The target was dTDP-4-dehydrorhamnose 3,5-epimerase, a bacterial enzyme of the pathway that makes dTDP-L-rhamnose. The site spanned its N-terminal strands, the adjoining loops and one face of a helix.

Target sequence: MIIEETRFPGLFVIQPKVFEDERGYFFESFSAVNFEKATGIKADFVQHNQSKSSKGVLRGLHFQREPYTQAKLVRVLSGTILDVVVDLREGSPTYQQHFSIEMSAEDKKQLFVPRGFAHGFVILSETAEFFYCVDRPYAPNFDDGIRFDDNSLNIDWKLDKLSLILSEKDKALGSLADAAGKFKF

Starting minibinder, 69 residues: MSDELDFQDPEDRAELRRLFRAPASDASPEELAAHIRRLIRKAKTPGQRRRLEVALESLQAQWELVKSL

Structure prediction before any mutation:
């Protein structure tokens, strides 16, 4: 797998080698050993989650407060999404900036998101199946987030805002400014 | 805005994407390995170099596994 660091320190895009023949395809989706060799990061993914959602469903932007911060490894099992992360690590050269990447089942891309980011995604295809691994379990008392339409972030979700479908909880998330000081780089 | 990824040359990114998805009949593991070696020579940071070196080592192991399937 090719592991590319983005300009956001510790945020990696992962591209596997896909082996194809007339029977279908095979690839190594993740190797914790090779990831640690390549990055120095020991990934210990203790919880794996999967969802299926329809076009325009937007989930996020989510993070968990200390001590239940999460690193995430994300991929798409069917369809296409836009994945968006926000660097909340005070002192980071990319502090309070966002990174967006289109990801699909066809491209086989994965994104490794270090601890200290808010994360969200929107479904661009008719349906998508989203799969992600986390290094700490869901902790509802530490669940927090940033509203998808925060004016200072000005995230382009690639769809008309009126077509977006969010939970009531996600509609009520706070601003980027409310998330300040939660993490250190 | 600066580039968002390690490999700033768009041709290198496009060639990697092509080689990583091409069947072995169109782009052998040897061709992909040769391209990764060229990228190792062009690497600008120790981290970028290390990630490419790991990719090269793992490619050979993955190819042996795939031949067994």
């Amino acid at each position: 797998m090719i592991i590319e660091e983005t300009r956001f320190p510790g945020l990696f895009v992962i591209q596997p080698k896909v082996f194809e023949d007339e029977r279908g395809y095979f690839f190594e989706s993740f190797s914790a050993v090779n990831f640690e060799k390549a990055t120095g990061i020991k990934a210990d993914f203790v919880q794996h989650n999967q969802s299926k959602s329809s076009k325009g469903v937007l989930r996020g932007l989510h993070f968990q407060r200390e001590p239940y911060t999460q690193a995430k490894l994300v991929r798409v099992l069917s369809g296409t999404i836009l994945d968006v992360v926000v660097d909340l690590r005070e002192g980071s050269p990319t502090y309070q900036q966002h990174f967006s990447i289109e990801m699909s089942a066809e491209d086989k891309k994965q994104l490794f998101v270090p601890r200290g980011f808010a994360h969200g995604f929107v479904i661009l295809s008719e349906t998508a199946e989203f799969f992600y691994c986390v290094d700490r379990p869901y902790a509802p008392n530490f669940d927090d987030g940033i509203r998808f339409d925060d004016n200072s972030l000005n995230i382009d979700w690639k769809l008309d805002k009126l077509s977006l479908i969010l939970s009531e909880k996600d509609k009520a998330l706070g601003s980027l400014a409310d998330a300040a000081g939660k993490f250190k780089f | 805005m600066s580039d968002e990824l390690d490999f700033q040359d768009p041709e290198d990114r496009a060639e990697l994407r092509r080689l990583f998805r091409a069947p072995a009949s169109d782009a052998s593991p040897e061709e992909l390995a040769a391209h990764i070696r060229r990228l190792i020579r062009k690497a600008k940071t120790p981290g970028q170099r290390r990630r490419l070196e790991v990719a090269l080592e793992s490619l050979q192991a993955q190819w042996e596994l795939v031949k067994s399937l």

The binder's N-terminal loop ran alongside target E4 to R7. Its first two helices met target I2 and K17, while its third reached from target K37 and A38 to F19 and F26. All structures and effects described here came from computational prediction and assessment of the interface, not from measurement. Each round mutated the best design so far, called the reference, and was compared with it.

## Round 1: D6E

D6E, in the binder's N-terminal loop, was expected to enhance affinity. Both acids lay against target E4 and E5 and hydrogen-bonded to the E5 backbone. With glutamate, a backbone-to-backbone bond to target E5 gave way to bonds from the backbones of binder E6 and F7 to target E4, while binder L5 lost touch with target V13. The longer side chain may have let the loop settle better despite the nearby like charge. This variant became the reference.

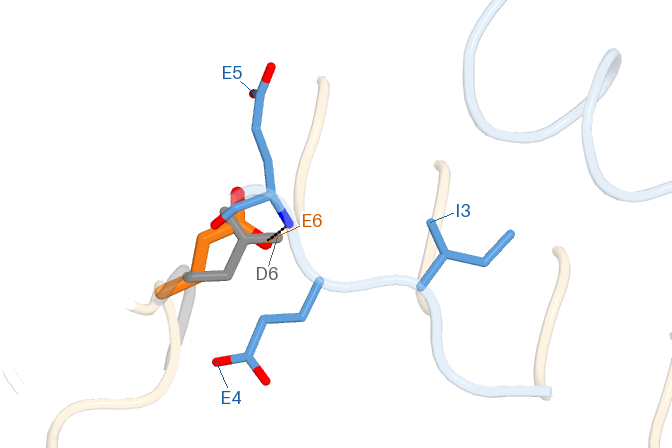
D6E beside target I3, E4 and E5, with the old side chain in gray, the new one in orange and target residues in blue. Throughout, dashed lines are the polar contacts of just the one model drawn; some don't hold up in repeat predictions, and the text doesn't count them.

## Round 2: R17K

R17K, in helix 1, was expected to leave affinity about unchanged. Arginine had sat near the positive target K109, whereas lysine made no lasting contact, and binder Q62 gained a hydrogen bond to the backbone of target E28. The swap preserved the positive charge, which may be why it mattered little. It was not kept.

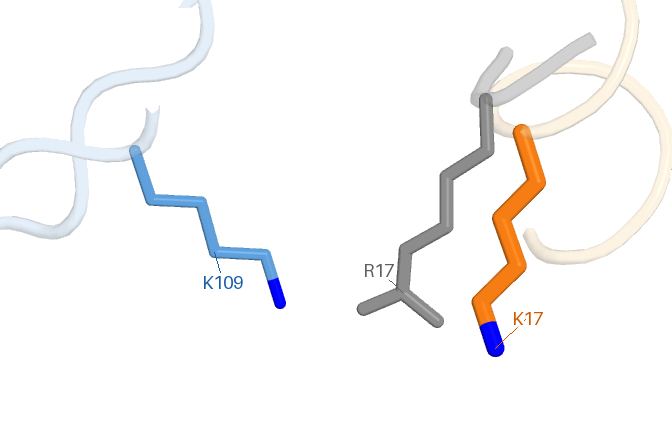
R17K with target K109.

## Round 3: V54A/Q62K

The helix 3 variant V54A/Q62K was expected to be a weaker binder. Binder V54 had rested on target N34, K37 and A38, and Q62 on target F19 and E28, but the variant could not be placed reliably. Alanine offers less packing surface and lysine adds a charge, so either or both could have been responsible.

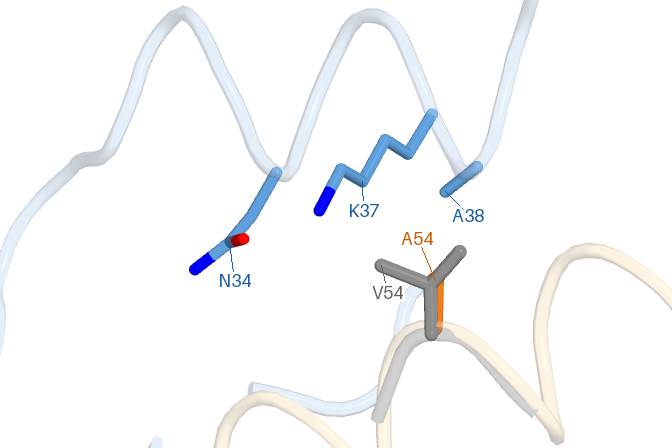
V54A with target N34, K37 and A38.

## Round 4: E4D

Shortening an acid in the binder's loop, E4D, was expected to reduce affinity. Aspartate retained the backbone hydrogen bond and salt bridge to target R7, along with packing against R7 and F99. The losses lay nearby: binder L5 left target T6, and binder F7 left target I2. Holding the salt bridge with a shorter side chain may have pulled the loop out of position.

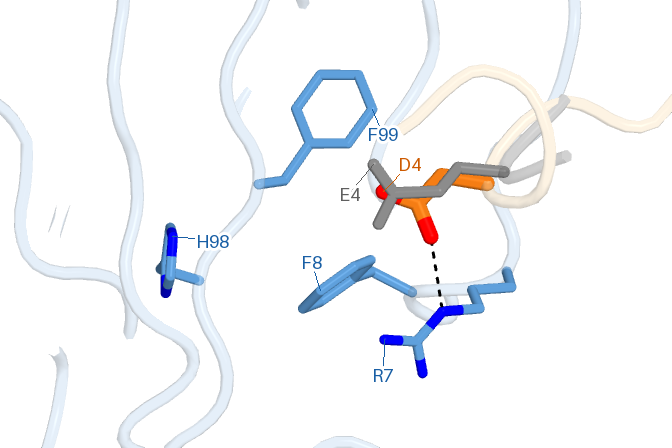
Binder mutation E4D with target R7, F8, H98 and F99.

## Round 5: E6H/F20H

Introducing two histidines, E6H/F20H, was expected to reduce affinity, and no dependable complex emerged. Binder E6 had hydrogen-bonded to the target strand, while F20 in helix 1 had covered target I2, Q15, P16 and K17. Histidine lacks the former's carboxylate and is more polar than the latter, but the two effects could not be separated.

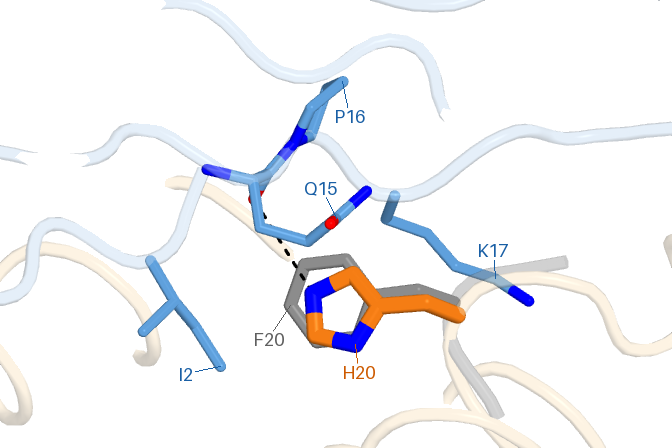
F20H with target I2, Q15, P16 and K17.

## Round 6: F7L/R21K

With F7L/R21K, expected affinity stayed about level. Leucine in the loop kept the backbone hydrogen bond to target E4 but gave up the ring's packing on target I2 and E4. Neither residue at binder position 21 held a steady contact. Elsewhere, binder L5 regained target V13 and A24 engaged target F19 and the E20 backbone, while binder R51 lost its bond to target I3. Gains and losses may have cancelled, and the reference stood.

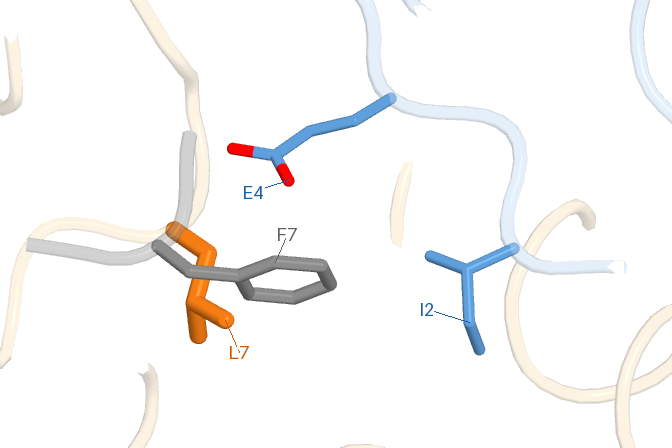
F7L with target I2 and E4.

## Round 7: L5K

The loop variant L5K was expected to be a much weaker binder. Leucine had lain against target E4 and T6, whereas the lysine variant had no well-defined binding position. With the nonpolar target V13 and F99 nearby, a likely cause was the cost of moving a charged group out of water.

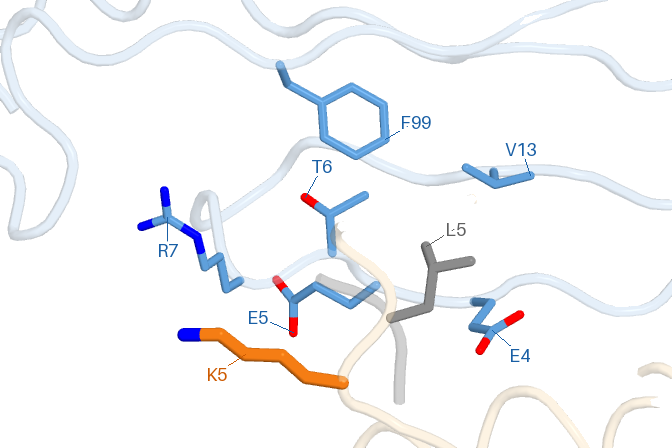
L5K laid onto the reference's pose, with target E4, T6, R7, V13 and F99.

## Round 8: R13V

R13V, in helix 1, was expected to make little difference to affinity. Valine removed a salt bridge to target E4 and supplied no steady contact of its own, while binder Q62 gained a bond to the backbone of target E28. Salt bridges in contact with water often contribute little net energy, as may have happened here. The reference retained R13.

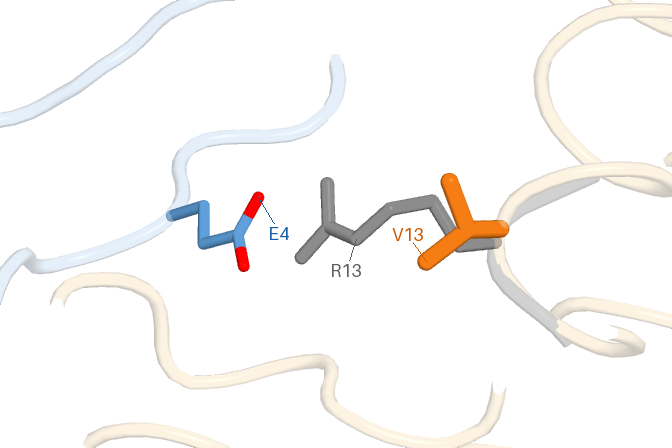
R13V with target E4.

## Round 9: L32F

The helix 2 variant L32F was expected to be a comparable binder. Leucine had touched target K17, and phenylalanine reached target I2 as well, but binder F20 lost its own contact with K17. The larger ring seemed to redistribute packing without improving it, and was not carried forward.

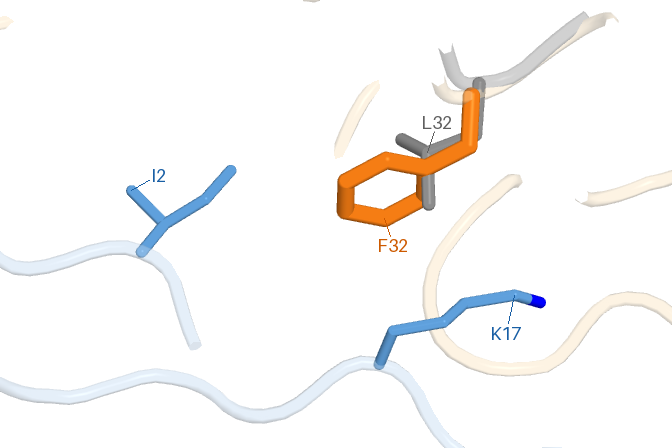
L32F with target I2 and K17.

## Round 10: L19A/L65Y

Together, L19A/L65Y were expected to reduce affinity, and the binder's placement became uncertain. In helix 1, L19 had hydrogen-bonded through its backbone to target K17. In helix 3, L65 had leaned on target F26. One mutation removed nonpolar bulk and the other added a larger, partly polar ring, and this round alone could not apportion the loss.

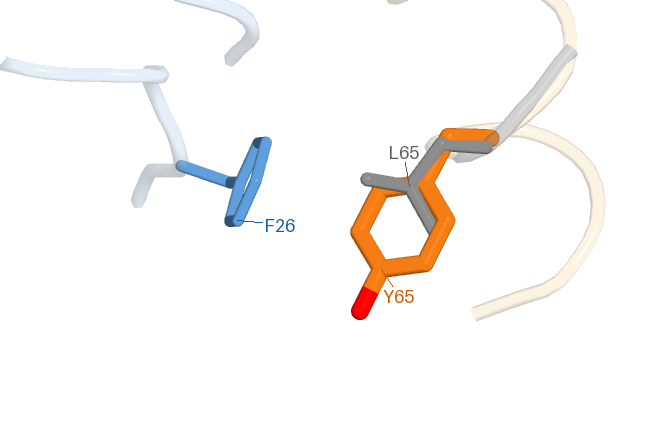
L65Y with target F26.

## Round 11: A55Y

A55Y, in helix 3, was expected to give a weaker binder. Alanine's methyl group had sat against target I2, and with tyrosine no convincing arrangement was found. Because binder L16, F20 and I36 also gathered around I2, there was probably too little room for another ring.

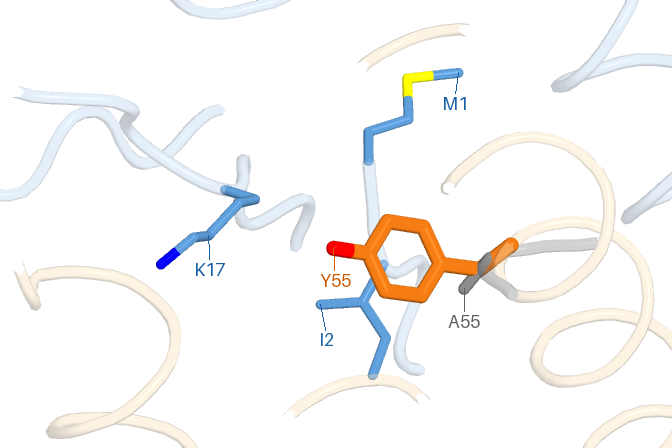
A55Y with target M1, I2 and K17.

## Round 12: L19A

On its own, L19A was expected to reduce affinity, again leaving the complex poorly defined. It could therefore have accounted for round 10, with the effect of L65Y unresolved. The contacts did not explain the loss, since alanine could offer the same backbone bond to target K17. Leucine may instead have supported the binder's own fold.

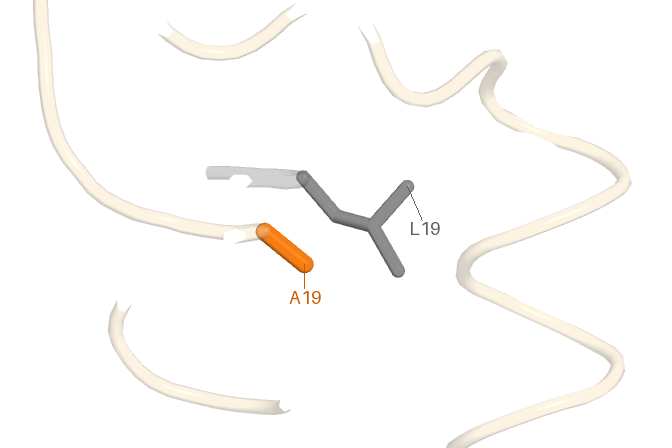
L19A, with no target residue close enough to be drawn.

## Round 13: E6R

The loop charge reversal E6R was expected to reduce affinity sharply. Binder E6 had sat near the acidic target E4 and E5, so arginine might have seemed complementary, yet the variant had no reliable fit. Glutamate's hydrogen bond to the backbone of target E5 probably mattered more than the repulsion. Aspartate had also made that bond, whereas an arginine side chain cannot accept one.

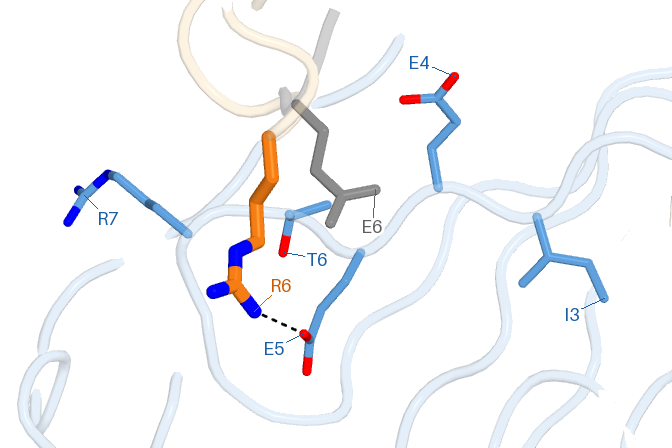
E6R with target I3, E4, E5, T6 and R7.

## Round 14: L5A

Trimming the loop leucine, L5A, was expected to yield a weaker binder. Leucine had packed against target E4 and T6, and the alanine variant could not be positioned with confidence. Read alongside L5K, this suggested that removing nonpolar bulk here was costly and introducing a charge costlier still.

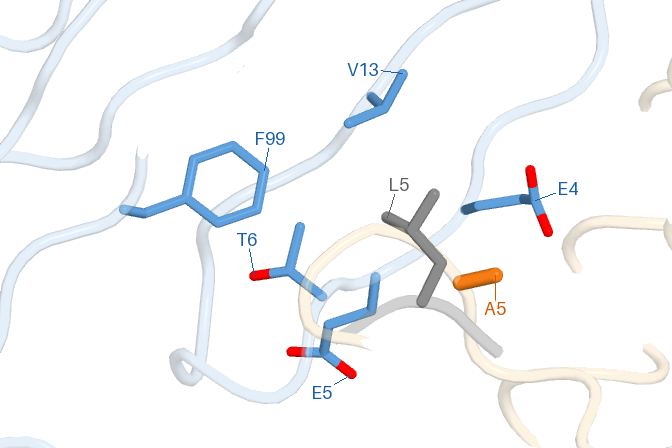
L5A with target E4, E5, T6, V13 and F99.

## Round 15: E4L/F7H

The paired loop mutations E4L/F7H were expected to reduce affinity, and the binding geometry was unresolved. Leucine could not reproduce binder E4's salt bridge to target R7, and histidine put a more polar ring where binder F7 had met target I2 and E4. Neither mutation was tested alone, so their shares remained unknown.

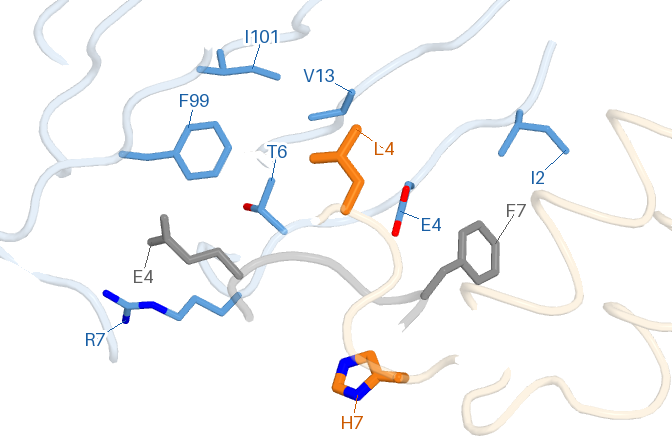
E4L/F7H laid onto the reference's pose, with target I2, E4, T6, R7, V13, F99 and I101.

## Round 16: F7I/F20L

Replacing two phenylalanines, F7I/F20L, was expected to enhance affinity greatly. Binder I7 kept the packing and backbone bond to target E4 but no longer touched target I2. Binder L20 kept target I2, Q15 and K17, released P16 and added a backbone-to-backbone hydrogen bond with target V18. Binder L5, R21 and A24 gained contacts with target V13, V18 and E20, respectively, while binder E4 and A55 lost packing on target R7 and I2.

The smaller side chains may have let the two backbones approach more closely, although neither mutation could be credited alone. Both joined D6E in the reference.

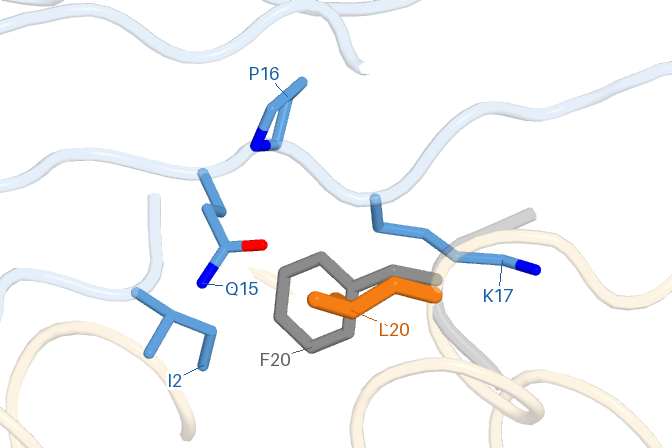
F20L with target I2, Q15, P16 and K17.

## Round 17: R17E

The helix 1 charge reversal R17E was expected to give a stronger binder. Arginine had no steady contact in this reference, and glutamate only grazed target Q15 and K109. Binder A24 lost its bond to target E20, and binder R51 a salt bridge to target E5, so direct contacts did not explain the gain. Longer-range attraction to target K109 was plausible, and fitted the lack of change with R17K. The reference took on R17E.

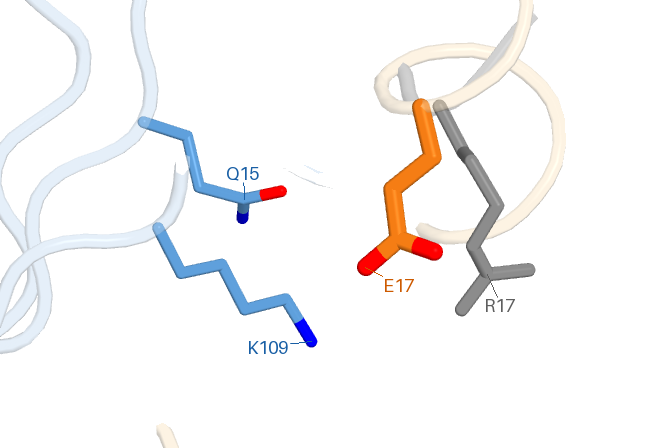
R17E with target Q15 and K109.

## Round 18: L19D

L19D, in helix 1, was expected to produce a much weaker binder, for which no trustworthy complex was obtained. Leucine's only target contact had been its backbone bond to K17. As with L19A, the damage probably arose within the binder, and aspartate would add a charge and poor helix propensity to the loss of nonpolar bulk. The reference retained L19.

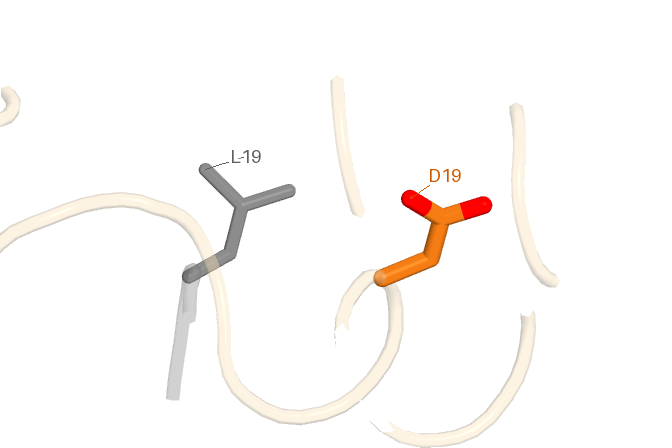
L19D laid onto the reference's pose, with no target residue close enough to be drawn.

## The design and its interface

The best design came from round 17 and carried D6E/F7I/R17E/F20L. It was expected to be a much stronger binder than the start, and its interface was predicted with confidence.

Final sequence: MSDELEIQDPEDRAELERLLRAPASDASPEELAAHIRRLIRKAKTPGQRRRLEVALESLQAQWELVKSL

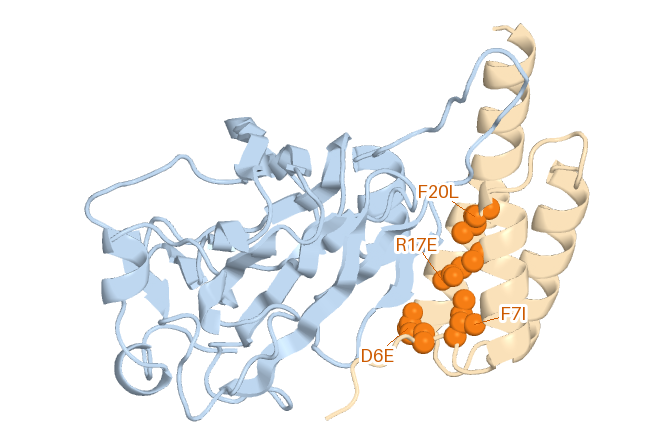
The whole final complex, with the target in pale blue, the binder in pale orange and side chains that differ from the start as orange spheres.

Along the target's N-terminal strand, the predictions favored a loop that made backbone hydrogen bonds, with glutamate preferred to aspartate at binder positions 4 and 6 and leucine at position 5. They favored isoleucine at 7 and leucine at 20, as a pair, over two phenylalanines, and an acid at 17 near target K109. Leucine was preferred at binder position 19, probably for structural support.

The rest of the modelled interface was largely nonpolar. Binder L16, I36 and a small A55 surrounded target I2, binder V54 met the target helix, and binder Q62, W63, L65, V66 and L69 covered target F19 and F26, though most of these positions were never varied alone. The substitutions tried at binder positions 13 and 32 mattered little.

The predictions disfavored a bulky ring at binder position 55 and alanine at 5 or 19. Above all, they argued against lysine at 5, aspartate at 19 and arginine at 6, where keeping a hydrogen-bond acceptor appeared to count for more than complementing the target's charge.